# Substitutions in a nanobody against a Staphylococcaceae phage protein

The target was a phage protein from Staphylococcaceae, possibly a single domain of it. Its site combined helical surfaces with neighbouring loops, and the binder was a 118-residue nanobody (VHH). All structures and outcomes described here came from computation, not from experiment.

Target sequence: MNYFLAIFKGKETDIKIITETKVIDEKSVSVPSHNYVKSLAEEIIELSHQNNLFHNDIKGIGLNIDDPEHIGYNSVESLKNDMTSTFGFEAIIDNDYEDLLVQLMK

Starting nanobody: EVQLVESGGGLVQPGGSLTLSCAASGSTSGIVSMAWYRQAPGKKRELVAGIMRYDITGYMDSVKGRFTISRDNAKNSVYLQMNSLRAEDTAVYYCAAIMGIRRREEYWGQGTLVTVSS

Structure prediction before any mutation:
Amino acid sequence: MNYFLAIFKGKETDIKIITETKVIDEKSVSVPSHNYVKSLAEEIIELSHQNNLFHNDIKGIGLNIDDPEHIGYNSVESLKNDMTSTFGFEAIIDNDYEDLLVQLMK
Amino acid sequence: EVQLVESGGGLVQPGGSLTLSCAASGSTSGIVSMAWYRQAPGKKRELVAGIMRYDITGYMDSVKGRFTISRDNAKNSVYLQMNSLRAEDTAVYYCAAIMGIRRREEYWGQGTLVTVSS
């Protein structure tokens, strides 16, 4: 199973395409806070296509972020809804990286 | 249920251009993404370009800068503009659509042949 993973670091976001056992590809990108979800999707979809992976090959996306307000959201629920709508599959958001992975791969 | 019909394939010289069209009909409001794939004889089918909601697009490396995917929501159609065509672009091109978030059903067109030859 393939997953998208994003790690918010403020100025940059680490994006990864992962399986249960390995990282297929990754890079650090500058993602604007004011249009974060759409800009994130543009970057990670491009990385995905470079690896010959498209929508039906991806089971979900995880975002590791401390506080949704850093990217303009007033709740985790509103961020999750926007991500799910944008990507077309369920989004998992958690500030704990290991809990995020458990939820994403469940 | 969705039906997809491709058109616009044909014979073209290297360096030439073609526009492929994919018209979607039926229950199209549930489509979350559409893509173009291609399959050359004896090769695995490969993703060429995809378009998601909000016109978020992606391309395979070998076509980036030469091909452009676009959508006309009023016509329920997706297009692939192919420029600077090469012999290795010769393939049957397929349109695909992904329906819904939970049940995520795939629909495929029957394909249109593109031949790039002198």
């Amino acid at each position: 199973m393939n997953y998208f993973l994003a790690i918010f670091k403020g100025k940059e976001t680490d994006i990864k395409i992962i399986t249960e056992t390995k990282v297929i590809d990754e890079k650090s990108v500058s993602v604007p806070s004011h249009n974060y979800v759409k800009s994130l999707a543009e970057e990670i979809i491009e990385l995905s296509h470079q690896n010959n992976l498209f929508h039906n090959d991806i089971k979900g996306i995880g975002l590791n972020i401390d506080d949704p307000e850093h990217i303009g959201y007033n709740s985790v629920e509103s961020l999750k809804n926007d991500m799910t709508s944008t990507f077309g599959f369920e989004a998992i958001i958690d500030n704990d990286y290991e809990d995020l992975l458990v939820q994403l791969m469940k | 249920e969705v039906q997809l019909v491709e058109s616009g394939g044909g014979l073209v010289q290297p360096g030439g251009s073609l526009t492929l069209s994919c018209a979607a009909s039926g229950s199209t409001s549930g489509i979350v993404s559409m893509a173009w794939y291609r399959q050359a004889p004896g090769k695995k089918r490969e993703l060429v370009a995809g378009i998601m909601r909000y016109d978020i697009t992606g391309y395979m490396d070998s076509v980036k800068g030469r091909f452009t995917i676009s959508r006309d929501n009023a016509k329920n159609s997706v297009y692939l503009q192919m420029n600077s065509l090469r012999a290795e672009d010769t393939a049957v091109y397929y349109c695909a659509a992904i329906m819904g978030i939970r049940r995520r059903e795939e629909y495929w067109g029957q394909g249109t042949l593109v031949t790039v030859s002198s």

Numbering is sequential along each chain and follows no antibody scheme. At the start, the binder's CDR1 lay against target Phe54 and His55, CDR2 ran along the target helix carrying Ile45 and His49, and CDR3 reached target Asn56, Gly88 and Phe89. Each design was made from, and compared with, the best one so far, called the template.

## 1. Y59E

Y59E, in CDR2, was disfavored by the calculation. Binder Tyr59 had hydrogen-bonded to target His49 through its backbone, and the glutamate variant could not be placed confidently. Glutamate offers the same backbone groups, so that contact alone did not explain the result. The starting sequence remained the template.

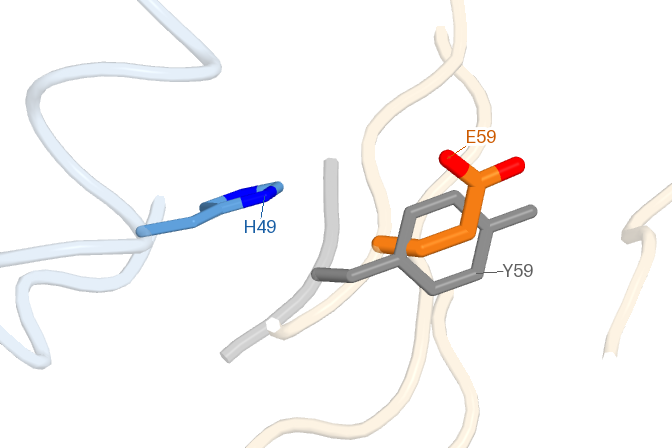
Y59E beside target His49, with the old side chain gray, the new one orange and the target blue. The close-ups each come from a single predicted structure, whose polar contacts are dashed; only those that persist from model to model count as bonds in the text.

## 2. G100H

With G100H in CDR3, the modelled interface deteriorated sharply. Binder Gly100 had only grazed target Gly88, and no reliable pose emerged with histidine. Glycine may have mattered for the loop's shape, since it allows backbone angles that other residues adopt poorly.

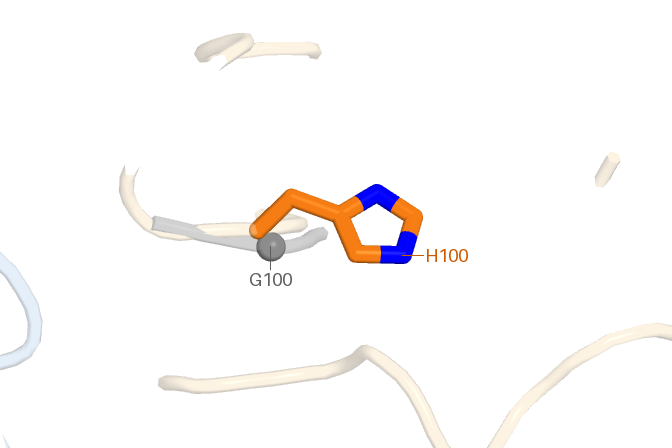
G100H, with no target residue close enough to be drawn.

## 3. R104Y

R104Y was predicted to be very damaging. Arg104 in the binder's CDR3 had hydrogen-bonded to the backbone of target His55 and Ile58 while resting against target Phe89. The variant had no trustworthy placement. Tyrosine can pack against an aromatic ring, but probably could not reproduce arginine's reach toward backbone carbonyls.

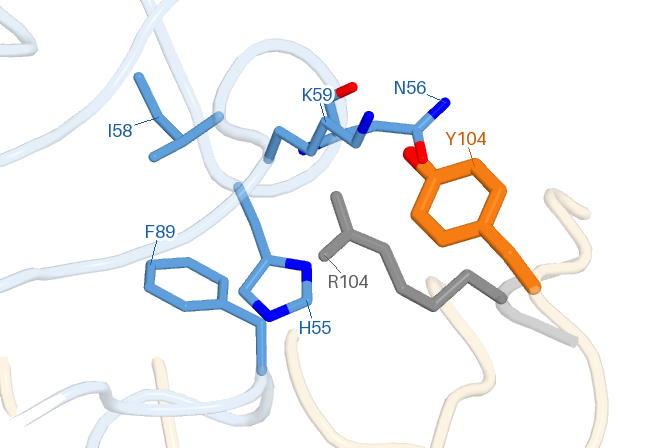
R104Y laid onto the template's pose, with target His55, Asn56, Ile58, Lys59 and Phe89.

## 4. I98V

Predicted binding was improved by I98V, and this design became the template. In CDR3, valine kept isoleucine's contacts with target His55 and Asn56, while binder Tyr54 lost its hydrogen bond to target Ser85. The contacts therefore did not explain the gain, although a smaller beta-branched side chain may have fitted more easily.

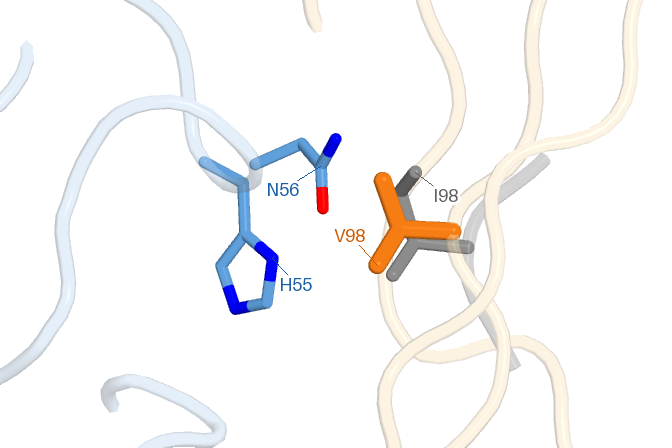
I98V next to target His55 and Asn56.

## 5. R53G

R53G, in CDR2, reduced predicted binding. In the new template, binder Arg53 hydrogen-bonded to the backbone of target Ser85, whereas glycine merely brushed target Thr86. Packing also shifted: target Phe54 exchanged binder Ser33 and Met52 for binder Tyr37 and Val98, and binder Val32 left target His55. Removing the long polar side chain may have loosened this edge of the interface.

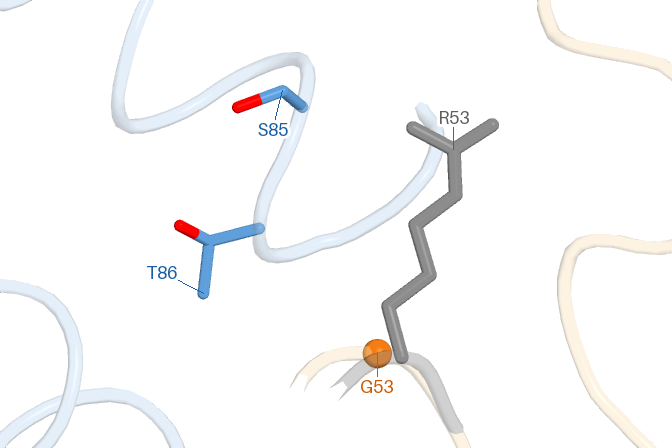
R53G near target Ser85 and Thr86.

## 6. R53Y

The calculation strongly disfavored R53Y. Where binder Arg53 had reached the backbone of target Ser85, tyrosine left the complex without a dependable pose. Bulk alone was apparently insufficient, and a rigid, neutral ring may be a poor substitute for a flexible, charged chain.

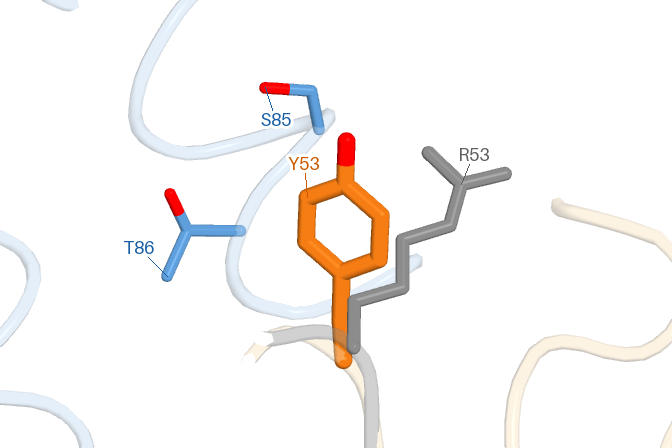
R53Y near target Ser85 and Thr86.

## 7. A35I

The modelled interface deteriorated greatly with A35I. Ala35 in the binder's CDR1 had sat against target Phe54, and the isoleucine variant could not be positioned with confidence. A larger hydrophobic group helps only if there is room for it, and here the target's ring probably filled the space already.

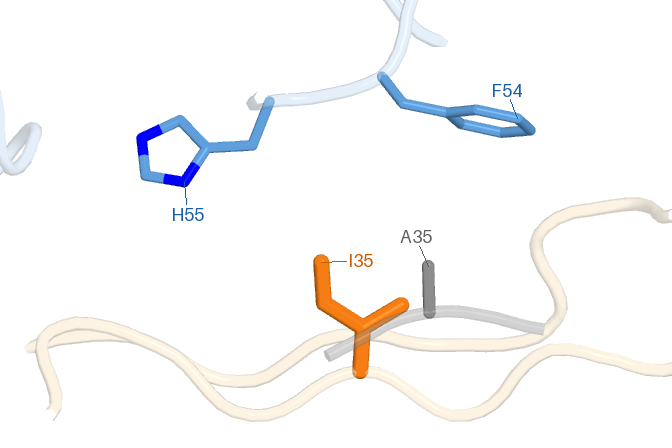
A35I beside target Phe54 and His55.

## 8. S33Q

S33Q, also in CDR1, was predicted to be highly damaging. Binder Ser33 had touched target Phe54 and His55 and hydrogen-bonded to the latter. Glutamine can form hydrogen bonds too, yet it gave no convincing complex, suggesting that it was too long for a position so close to both rings.

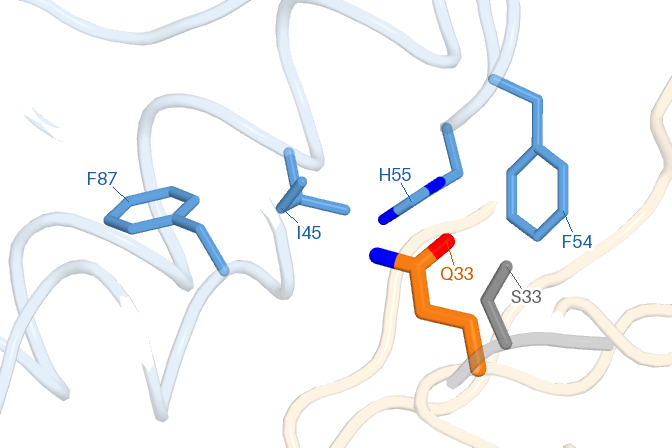
S33Q among target Ile45, Phe54, His55 and Phe87.

## 9. I101G

Predicted binding was greatly reduced by I101G. Ile101 in the binder's CDR3 had covered target Gly88 and Phe89, and with glycine the pose became uncertain. The likely costs were the loss of hydrophobic surface against that target loop and a floppier CDR3.

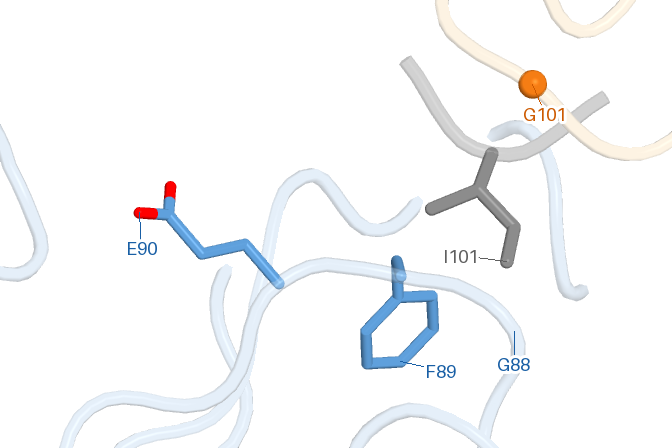
I101G facing target Gly88, Phe89 and Glu90.

## 10. R104Q

R104Q was heavily disfavored by the calculation. Binder Arg104 had engaged the backbone of target His55 and Ile58 and lain against target Phe89, whereas glutamine yielded no reliable arrangement. Together with the tyrosine result, this suggested that a hydrogen-bond donor was not enough without arginine's length, shape or charge.

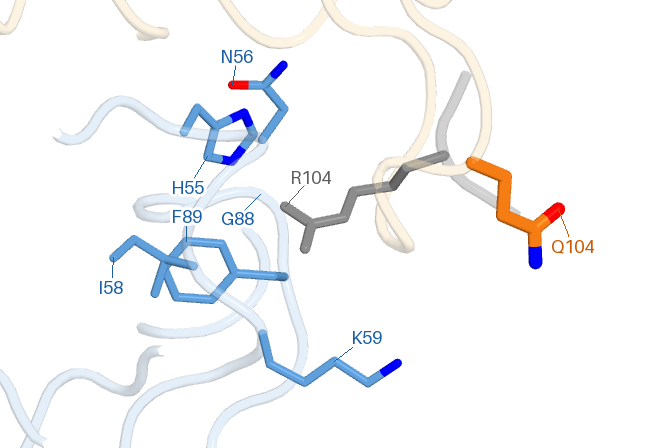
R104Q with target His55, Asn56, Ile58, Lys59, Gly88 and Phe89.

## 11. I56M

With I56M in CDR2, predicted binding was severely reduced. Binder Ile56 had rested on the target helix at Lys38, Ala41, Glu42 and Ile45, but the methionine design had no well-defined placement. Both residues are hydrophobic, so isoleucine's compact, branched shape probably suited this surface better than a longer, flexible chain.

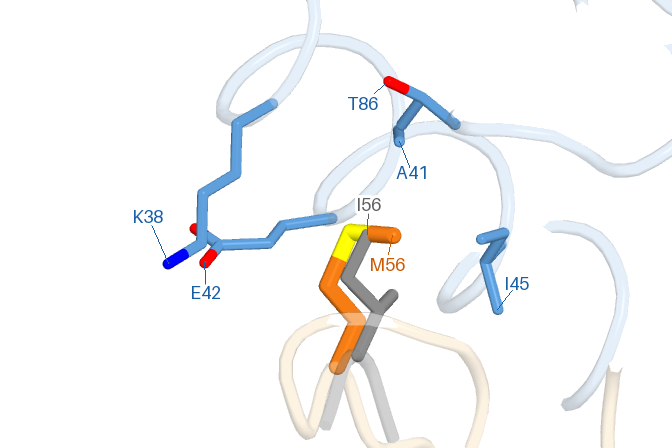
I56M with target Lys38, Ala41, Glu42, Ile45 and Thr86.

## 12. S33A

S33A was favored by the calculation and joined I98V in the template. Alanine stayed against target Phe54 and His55 without serine's hydrogen bond. Binder Val98 gained contact with target Phe54, binder Met52 traded that ring for target Thr86, and binder Val32 left target His55. Given the glutamine result, a small nonpolar side chain seemed to matter more here than hydrogen bonding.

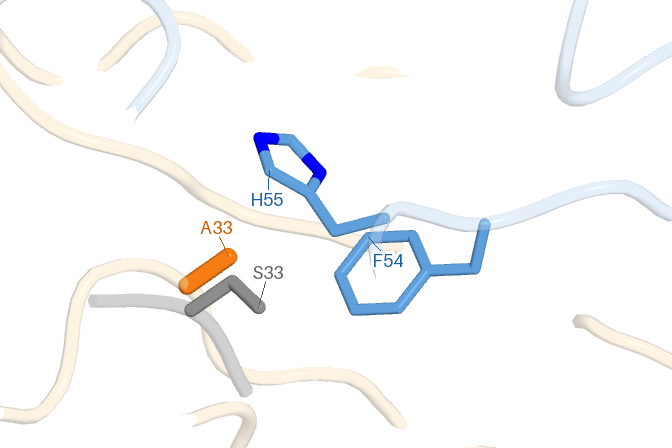
S33A beside target Phe54 and His55.

## 13. M52Y

The modelled interface improved with M52Y, which was carried forward. Met52 in the binder's CDR2 had contacted target Ile45, His55, Thr86 and Phe87. Tyrosine instead lay against target Ile45, His49 and Phe54 and hydrogen-bonded to that histidine. A ring with a polar tip plausibly suited this mixed hydrophobic and polar patch.

Nearby, binder Val32, Tyr37 and Leu47 gained contact with target His55, Phe54 and Leu53, respectively. Binder Val32 lost target Gly88, and binder Ala33 lost target His55.

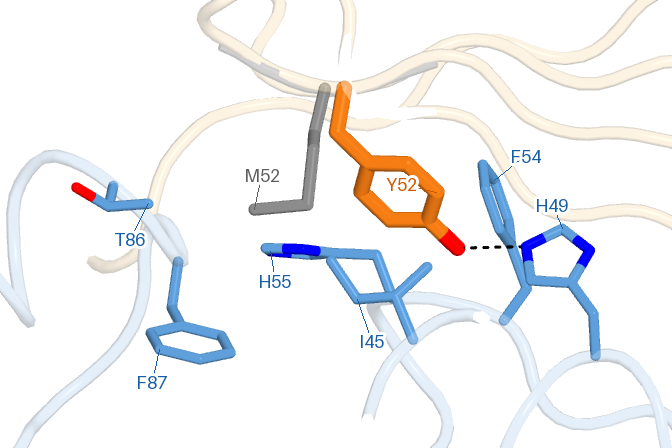
M52Y among target Ile45, His49, Phe54, His55, Thr86 and Phe87.

## 14. G58I

G58I was predicted to be severely damaging. Gly58 in the binder's CDR2 had made a backbone hydrogen bond to target His49, and no credible pose was found with isoleucine. A main chain approaching the target helix this closely probably left little room for a side chain.

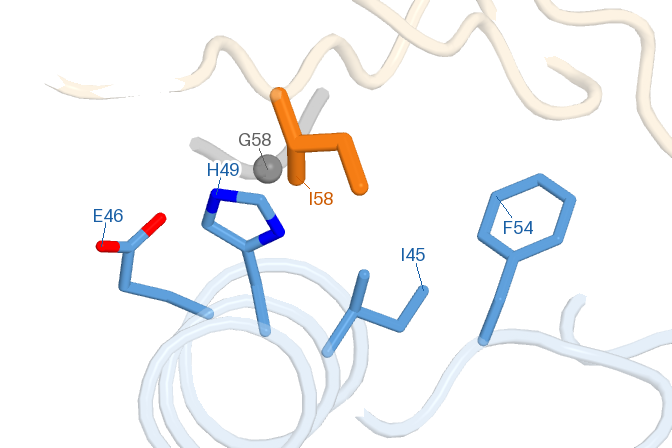
G58I facing target Ile45, Glu46, His49 and Phe54.

## 15. R53K

Predicted binding was essentially unchanged by R53K, so the template kept arginine. By now binder Arg53 only skimmed target Ser85 and Thr86, whereas lysine hydrogen-bonded to both the backbone and side chain of that serine. The added bonds brought no clear benefit. Unlike glycine or tyrosine, either long, positively charged residue seemed acceptable.

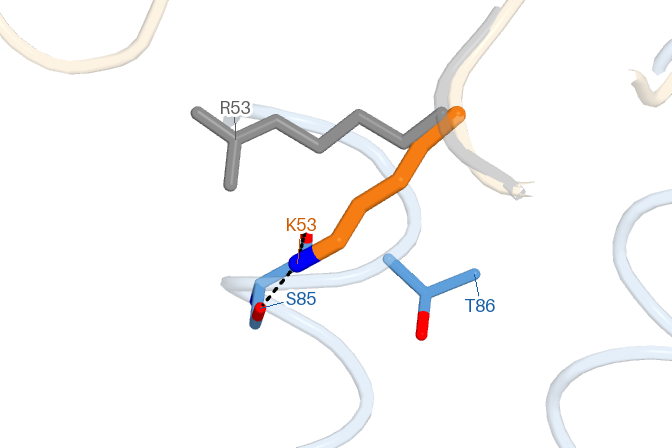
R53K near target Ser85 and Thr86.

## 16. G58S

The calculation strongly disfavored G58S. In place of glycine's backbone bond, binder Ser58 touched target His49 and hydrogen-bonded to it. Binder Ala33 and Tyr52 gained contact with target His55, and binder Leu47 formed a backbone hydrogen bond to target His49.

However, that leucine lost its packing against target Asn52 and Leu53, and binder Tyr37 lost target Phe54. Even a small side chain apparently shifted the framework off this target loop, at a cost the new contacts did not repay.

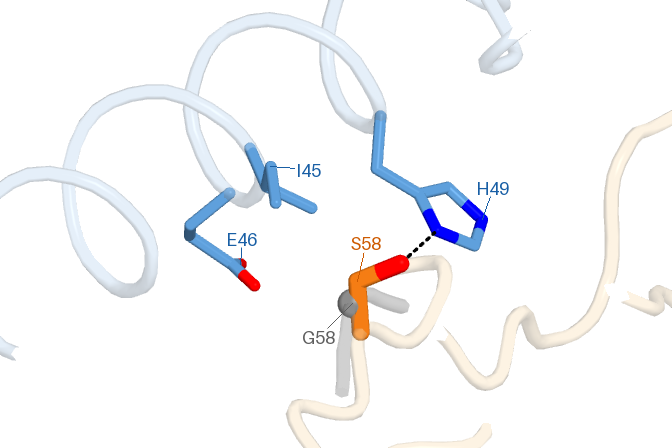
G58S facing target Ile45, Glu46 and His49.

## 17. Y52I

With Y52I, the modelled interface deteriorated. Isoleucine touched target Ile45 and His55 but lacked tyrosine's contacts with target His49 and Phe54, including the hydrogen bond. Among other shifts, binder Leu47 left target Leu53, and binder Arg104 lost its backbone bond to target Asn56. This suggested that tyrosine's ring and hydroxyl supplied something that neither isoleucine nor methionine could.

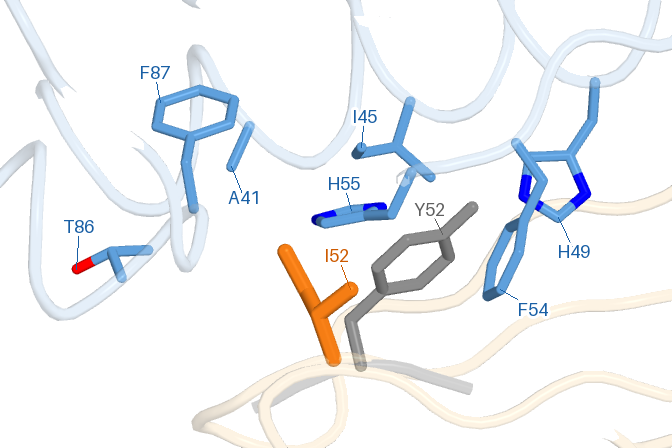
Y52I among target Ala41, Ile45, His49, Phe54, His55, Thr86 and Phe87.

## 18. V98L

V98L greatly reduced predicted binding. Binder Val98 had contacted target Phe54, His55 and Asn56, and leucine kept only the histidine and asparagine. Also lost were binder Val32 against target His55, binder Leu47 against target Leu53, and binder Arg104's backbone bond to target Asn56. Since isoleucine had also fared worse than valine, the space probably suited the smaller residue.

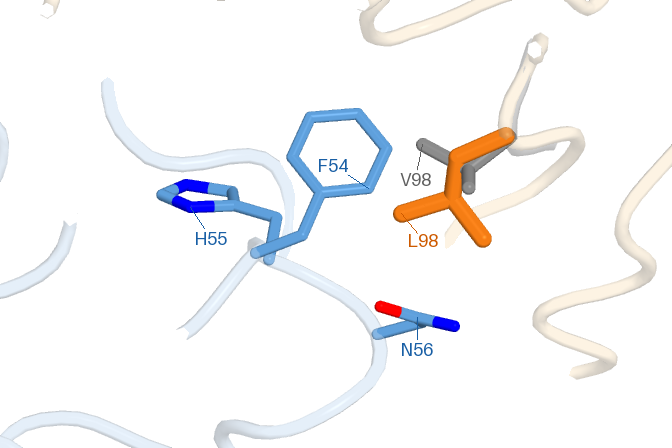
V98L next to target Phe54, His55 and Asn56.

## 19. Y54F

Y54F, in CDR2, was predicted to be tolerated, with no clear gain, and the template stayed as it was. Phenylalanine rested on target Thr86 just as binder Tyr54 had. The hydroxyl appeared dispensable, consistent with its hydrogen bond to target Ser85 having disappeared earlier with I98V.

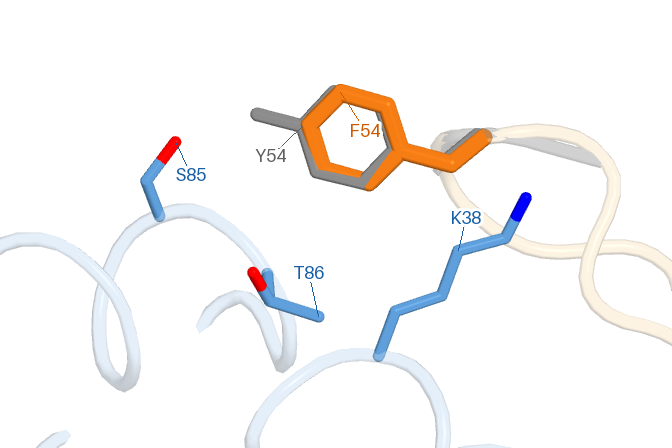
Y54F near target Lys38, Ser85 and Thr86.

## The final design and what the predictions favor

The best design overall was S33A+M52Y+I98V, whose predicted binding was greatly improved over the start and whose interface was modelled with confidence.

Final nanobody: EVQLVESGGGLVQPGGSLTLSCAASGSTSGIVAMAWYRQAPGKKRELVAGIYRYDITGYMDSVKGRFTISRDNAKNSVYLQMNSLRAEDTAVYYCAAVMGIRRREEYWGQGTLVTVSS

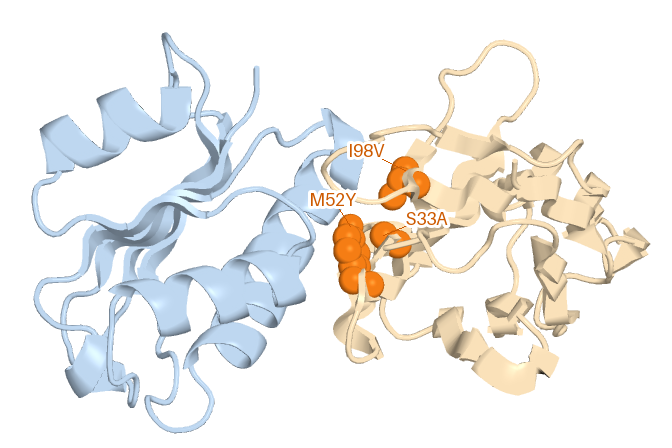
The final complex, with the target pale blue, the binder pale orange and the side chains that differ from the start as orange spheres.

The predictions favored a close fit around target His49, Phe54, His55 and Asn56. On the binder, that meant alanines at 33 and 35 and valine at 98 to cradle the target's phenylalanine, alongside framework Tyr37 and Leu47, which were not varied. Target His49 was best served by binder Tyr52 and the unobstructed backbone of binder Gly58.

Around this core, the calculation preferred branched, hydrophobic binder Ile56 on the target helix, binder Ile101 against target Phe89, and binder Arg104 reaching the target backbone. Binder position 53 accepted arginine or lysine, and position 54 tyrosine or phenylalanine.

The predictions argued against larger residues at binder positions 33, 35 and 98, side chains at 58 or 100, glutamate at 59, and the neutral replacements tried at 53 and 104. Extra hydrogen bonds alone did not ensure a better modelled interface, and matching each side chain to the available space appeared to matter more.